The target was ribonuclease P protein component 1, from Euryarchaeota: MSARKILAVLRSGIIGKEVEVLASPDPSLIGVRGEVIDETRKTLKILRGSKAVVLAKENVVLLIDGLRVDGKLLLGRPEERLKKRYRI

The starting binder was a nanobody, numbered here sequentially along its chain: QVQLVESGGGLVQAGGSLRLSCAASGRIDSDGFVGWFRQAPGKEREFVAVVKLSTGITDYAHSVKGRFTISRDNAKNTVYLQMNSLKPEDTAVYYCAVKEANPDAGDWQYWGQGTQVTVSS

In silico complex, binder last:
Amino acid sequence: MSARKILAVLRSGIIGKEVEVLASPDPSLIGVRGEVIDETRKTLKILRGSKAVVLAKENVVLLIDGLRVDGKLLLGRPEERLKKRYRI
Amino acid sequence: QVQLVESGGGLVQAGGSLRLSCAASGRIDSDGFVGWFRQAPGKEREFVAVVKLSTGITDYAHSVKGRFTISRDNAKNTVYLQMNSLKPEDTAVYYCAVKEANPDAGDWQYWGQGTQVTVSS
Repeated sequence: MSARKILAVLRSGIIGKEVEVLASPDPSLIGVRGEVIDETRKTLKILRGSKAVVLAKENVVLLIDGLRVDGKLLLGRPEERLKKRYRI
Repeated sequence: QVQLVESGGGLVQAGGSLRLSCAASGRIDSDGFVGWFRQAPGKEREFVAVVKLSTGITDYAHSVKGRFTISRDNAKNTVYLQMNSLKPEDTAVYYCAVKEANPDAGDWQYWGQGTQVTVSS
């Protein structure tokens, strides 16, 4: 059940989704929350109110759609993730 | 304001277990986080585990994953850290902390005084 939902997140565009940082090497980033406004192969840019934050995908664990998503799973562009095989 | 009191630390042999408690006196925002941190002598404080209170979703430092479990008893306003398969490298002062809901980066607002965990080989 949750694996299917996580796969849907990994294989869809996440621009426009609300995300929240659950874990980071920098604990001050835990709880940072906002709408994804840009995505590169290795980063997410999120916006909440007037502030933008750039997150390294490989360094964070995110809450997306009520799911715990390791940011390493989000590495690559959306079209690349459609082609990946995930073992989750 | 919130005050946090850790307990349950002590001396234990390698391979043993301990359960730490973090009792809160005061209201914690349900959309906030409780975390465990630790600091060994001569080292910087490091993240151990976190739970988002509204969802119960957790995460752990790689060094403790599979050995430590964070949990919460809502009725007692208490967060626990179950530490199994303890190693000498886990020796540290353990702190619980609270970060209230805030979408921006920022410091953790409330910290306990810490409880010593010593793991002998």

The site on the target comprised strand residues E20 to A23, G31 to R33, R48, V61, L63 and R68, a helical stretch at P27 to L29, and neighbouring loop residues such as I30. It mixed hydrophobic side chains with charged ones, mostly arginines. All structures and binding effects described here were computed, not measured. Each round was compared with the reference, the best design up to that point.

## Round 1: K52R

With K52R in CDR2, predicted affinity fell sharply. K52 had packed against the target's E20 and L63 and formed a salt bridge with E20, close to the like-charged R33. Arginine keeps the charge but has a broader tip, which may have fitted poorly in this arrangement. The variant could not be placed reliably on the target.

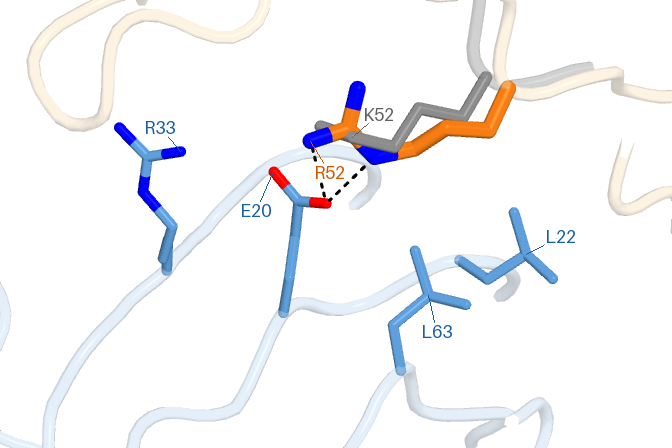
K52R near target E20, L22, R33 and L63, with the old side chain gray, the new one orange and target residues blue. Dashes in these pictures mark polar contacts in a single prediction; some don't hold up in repeat predictions, and the text doesn't count them.

## Round 2: N102D and W108Y

Predicted affinity dropped steeply with N102D and W108Y, both in CDR3. N102 had only grazed target G31 and V32, while W108 had lain against I30 and hydrogen-bonded to the backbone of P27. No convincing complex emerged, and the effects of the added charge and the smaller ring could not be separated.

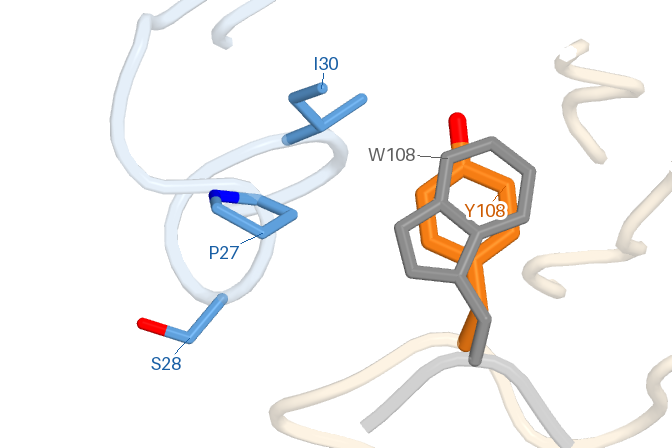
W108Y beside target P27, S28 and I30.

## Round 3: F33Y, D59R and K99R

Combining F33Y, D59R and K99R caused a large fall in predicted affinity. F33, in CDR1, had rested on target E20, I30 and G31, and K99, in CDR3, had hydrogen-bonded to the backbone of S28 and I30. D59R reversed a CDR2 charge that had paired with target R68. Repulsion there was a plausible cause, but any of the three could have contributed, and the binding geometry was uncertain.

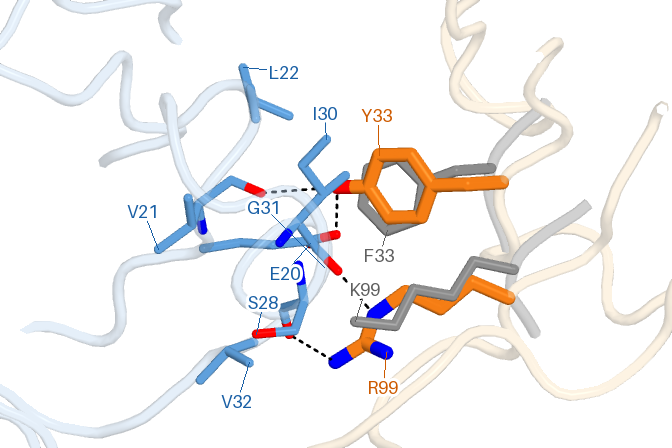
F33Y and K99R with target E20, L22, S28, I30 and G31.

## Round 4: D59N

D59N alone lowered predicted affinity greatly. Besides its salt bridge with target R68, D59 had packed against L22, A23 and V61. Asparagine is nearly the same shape but neutral, so the loss of a well-defined complex suggested that the negative charge mattered.

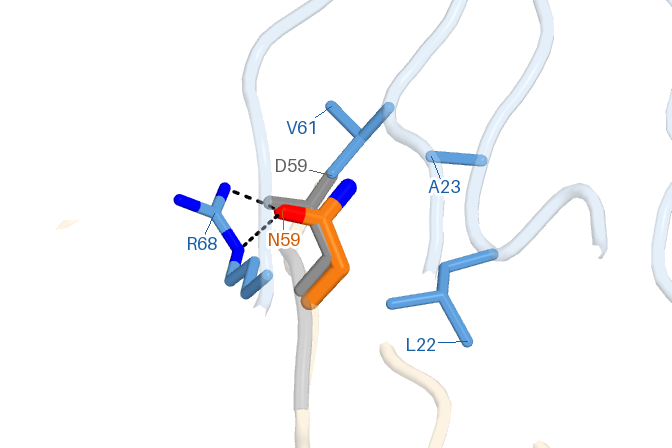
D59N among target L22, A23, V61 and R68.

## Round 5: D31E and P103A

Predicted affinity rose with D31E in CDR1 and P103A in CDR3, and both entered the reference. D31 had formed a salt bridge with target R33, whereas E31 only brushed E20 and R33. P103 had packed on R48 and shared a backbone hydrogen bond with R33; A103 instead bonded to R48 through its backbone.

Elsewhere, the backbones of binder N102 and T58 gained hydrogen bonds to R48 and R68 respectively, and F33 reached L22. K52 lost its packing but kept its salt bridge. Removing proline's ring may have let CDR3 settle against R48, although neither substitution was tested alone.

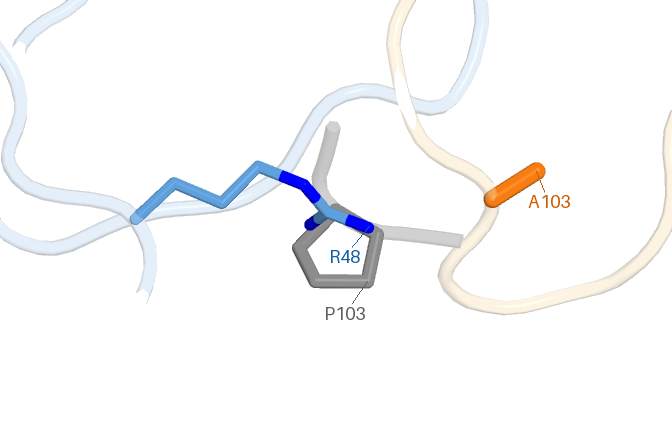
P103A beside target R48, with the old binder laid onto the new pose.

## Round 6: N102Q and G106H

N102Q with G106H sent predicted affinity far down, leaving no dependable binding mode. N102 had been bonding to target R48 through both backbone and side chain, and G106 had made a backbone-to-backbone hydrogen bond with S28. A longer amide could have missed its partner, or histidine could have crowded the loop.

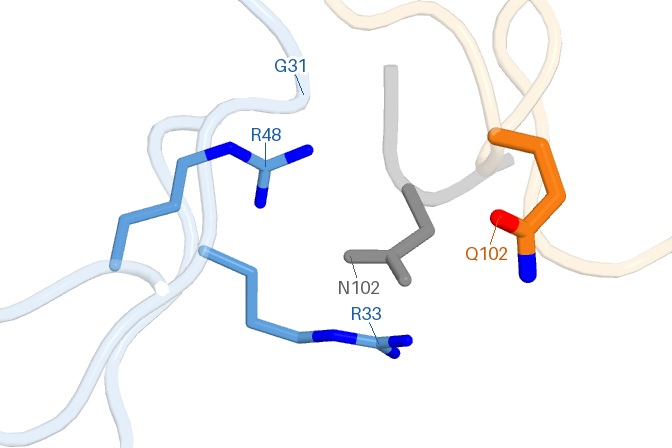
N102Q near target G31, R33 and R48, with the variant laid onto the earlier design's pose.

## Round 7: N102Y, A103Y and G106T

A steep fall in predicted affinity followed N102Y, A103Y and G106T. All three original residues had bonded to target R48 or S28 through their backbones, and such bonds depend on loop shape. Two aromatic rings and a branched side chain may have distorted it, though no reliable structure was available to show this.

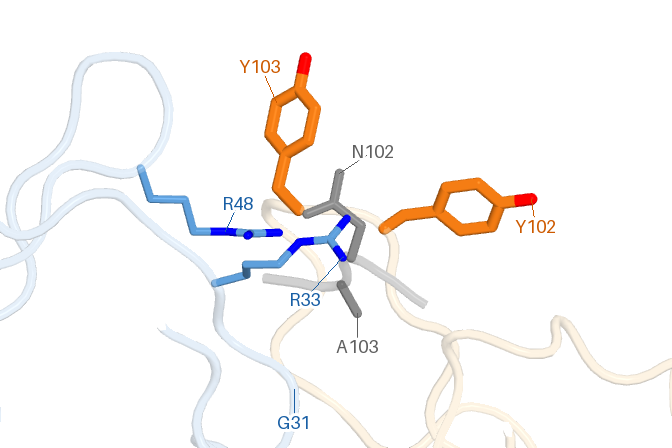
A103Y and N102Y near target G31, R33 and R48, with the variant laid onto the earlier design's pose.

## Round 8: K52R

On the updated reference, K52R again cut predicted affinity sharply. K52 had still been paired with target E20, near R33, and the arginine variant found no clear placement. The changes at binder positions 31 and 103 had evidently not been enough to accommodate it.

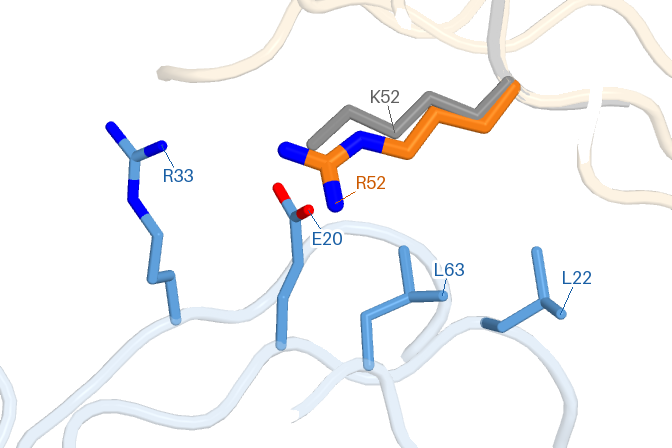
K52R with target E20, L22, R33 and L63, the variant laid onto the earlier design's pose.

## Round 9: A103D

Predicted affinity fell heavily with A103D. An acid beside target R48 might seem complementary, but A103 had bonded to that arginine through its backbone, and a nearby charge need not point the right way. The aspartate may have disturbed the loop; the modelled complex was too uncertain to tell.

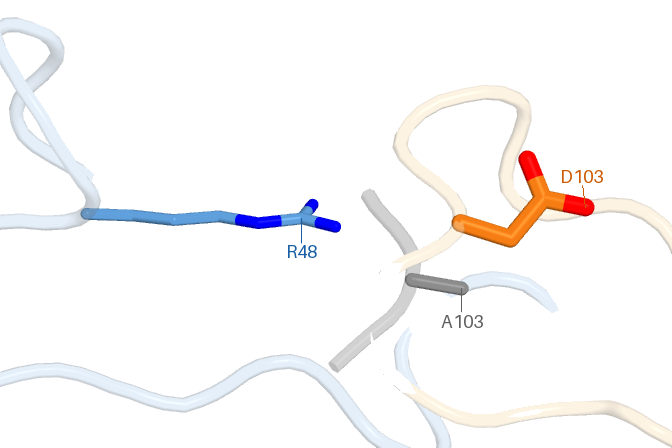
A103D next to target R48.

## Round 10: F33I

F33I brought a large drop in predicted affinity and no credible complex. F33 had spanned target E20, L22, I30 and G31. Isoleucine is also hydrophobic, but its shorter, branched side chain probably could not cover that surface as the flat ring had.

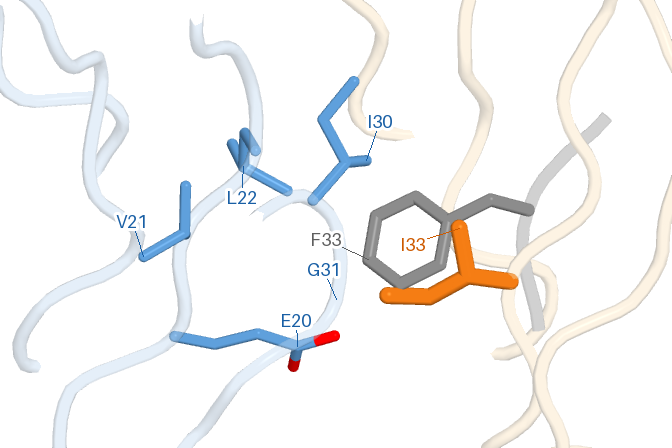
F33I against target E20, V21, L22, I30 and G31.

## Round 11: A103D and G106Q

With A103D and G106Q together, predicted affinity was far lower. Both positions had made backbone hydrogen bonds, to target R48 and S28 respectively, and the variant had no settled orientation. A103D had been damaging alone, so this revealed little about glutamine except that it offered no rescue.

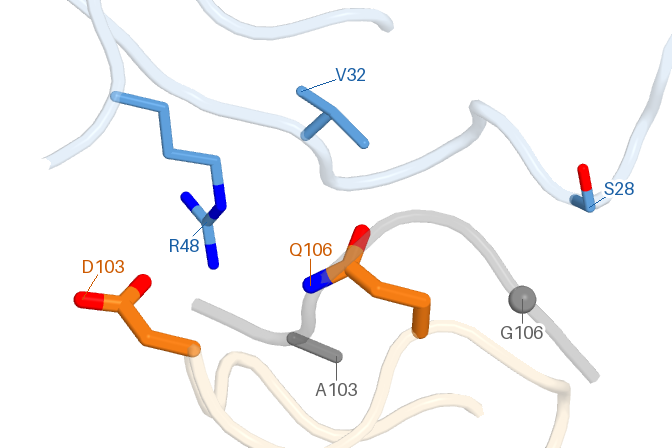
A103D and G106Q near target S28, V32 and R48, with the variant laid onto the earlier design's pose.

## Round 12: T58S

T58S in CDR2 raised predicted affinity and was carried forward. The backbone of T58 had hydrogen-bonded to target R68, while S58 made only glancing contact with L22 and R68. Binder F33 meanwhile gained packing against L63. Losing a methyl group may have eased a small adjustment, but the contacts did not clearly explain the gain.

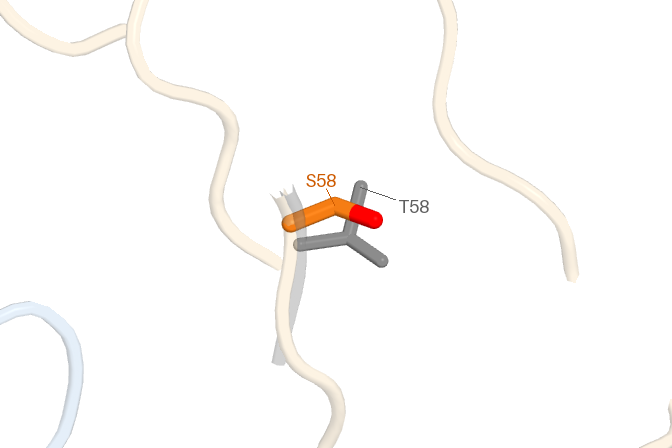
T58S, with no target residue close enough to be drawn.

## Round 13: K52R

Predicted affinity once more fell sharply with K52R, this time alongside S58. The lysine had retained its salt bridge to target E20 near R33, and the variant again lacked a trustworthy binding mode. Keeping the charge was not sufficient in this setting.

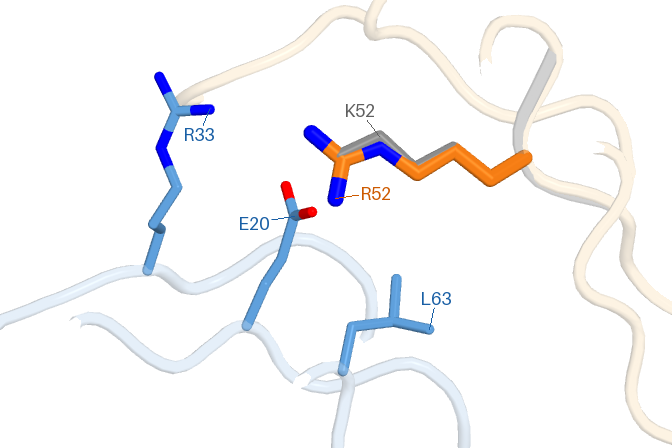
K52R near target E20, R33 and L63, with the variant laid onto the earlier design's pose.

## Round 14: F33I and G106N

Pairing F33I with G106N reduced predicted affinity drastically. The F33 ring had by then extended its packing to target L63, and G106 had kept its backbone bond with S28. The complex became ill-defined, which losing the ring could have explained without any effect of the asparagine.

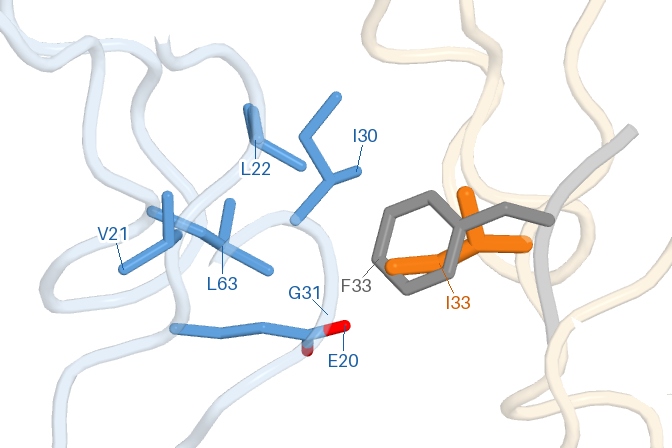
F33I with target E20, L22, I30, G31 and L63.

## Round 15: I57D

I57D in CDR2 lowered predicted affinity. I57 had packed against target L63 and R68; D57 touched L63 but formed no salt bridge with R68. Binder S58 gained a backbone bond to R68, while F33 lost contact with L63. An unpaired charge against leucine was probably a poor exchange for hydrophobic packing.

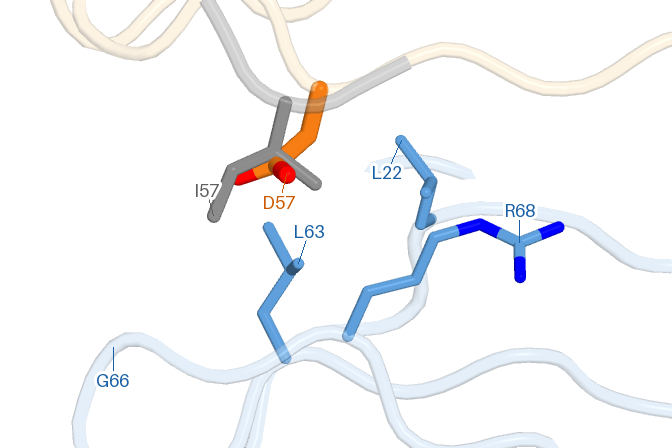
I57D near target L22, L63, G66 and R68.

## Round 16: G32A, K52R and W108R

With G32A, K52R and W108R, predicted affinity rose, and all three were kept. Binder position 32, in CDR1, made no lasting target contact before or after. R52 formed the same salt bridge with target E20 as lysine had, still near R33, while R108 gave up the tryptophan's contacts with P27 and I30.

The binder shifted on the target. Its framework residue F37 gained packing on I30, F47 moved from I30 to A23, and V50 also reached A23. F33 lost L63, and I57 lost R68. The shift may have accommodated an arginine that had been costly alone, but no single substitution could be credited.

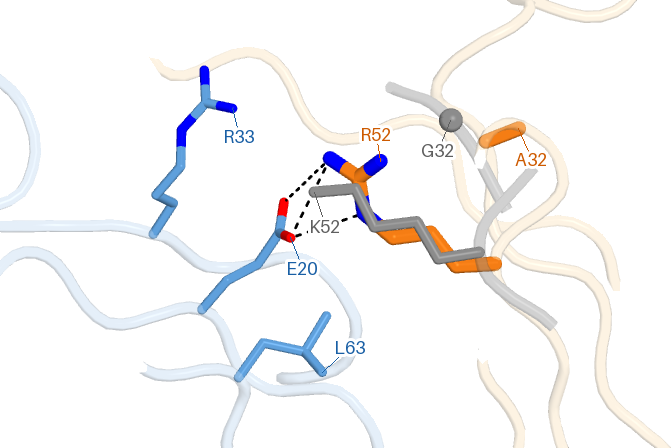
K52R and G32A with target E20, R33 and L63.

## The resulting design

The best design overall carried D31E, G32A, K52R, T58S, P103A and W108R. Its predicted affinity was far above that of the start, and its interface was modelled with confidence.

Final sequence: QVQLVESGGGLVQAGGSLRLSCAASGRIDSEAFVGWFRQAPGKEREFVAVVRLSTGISDYAHSVKGRFTISRDNAKNTVYLQMNSLKPEDTAVYYCAVKEANADAGDRQYWGQGTQVTVSS

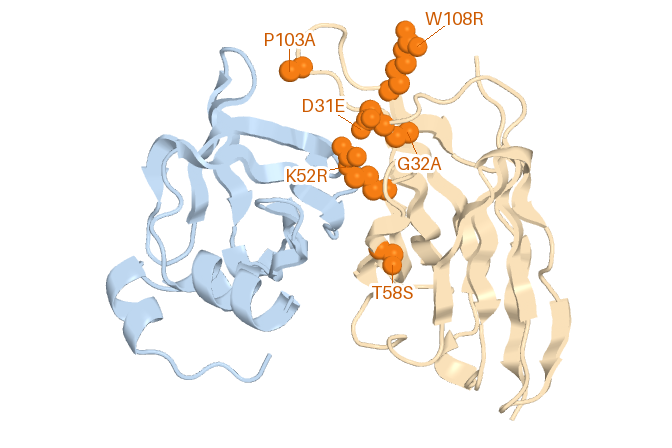
The final complex, with the target pale blue, the binder pale orange and side chains that differ from the start as orange spheres.

The predictions favored hydrophobic cover for the target's L22, A23, P27, I30 and L63. The binder supplied it through the F33 ring, V50 and I57, together with framework residues F37, F47 and W111. Around this patch, D59 paired with target R68, R52 with E20 and D107 with R48, while K99 bonded to the backbone of S28 and I30. Small side chains suited positions 58 and 103, whereas neither the D31 salt bridge nor W108 was indispensable.

The predictions argued against neutralizing D59, replacing F33 with isoleucine, or placing aspartate at 57 or 103 merely because a target arginine was near. Every variant that altered N102 or G106 also fared badly, though always with other substitutions present. At position 52, they favored lysine over arginine unless G32A and W108R came with it.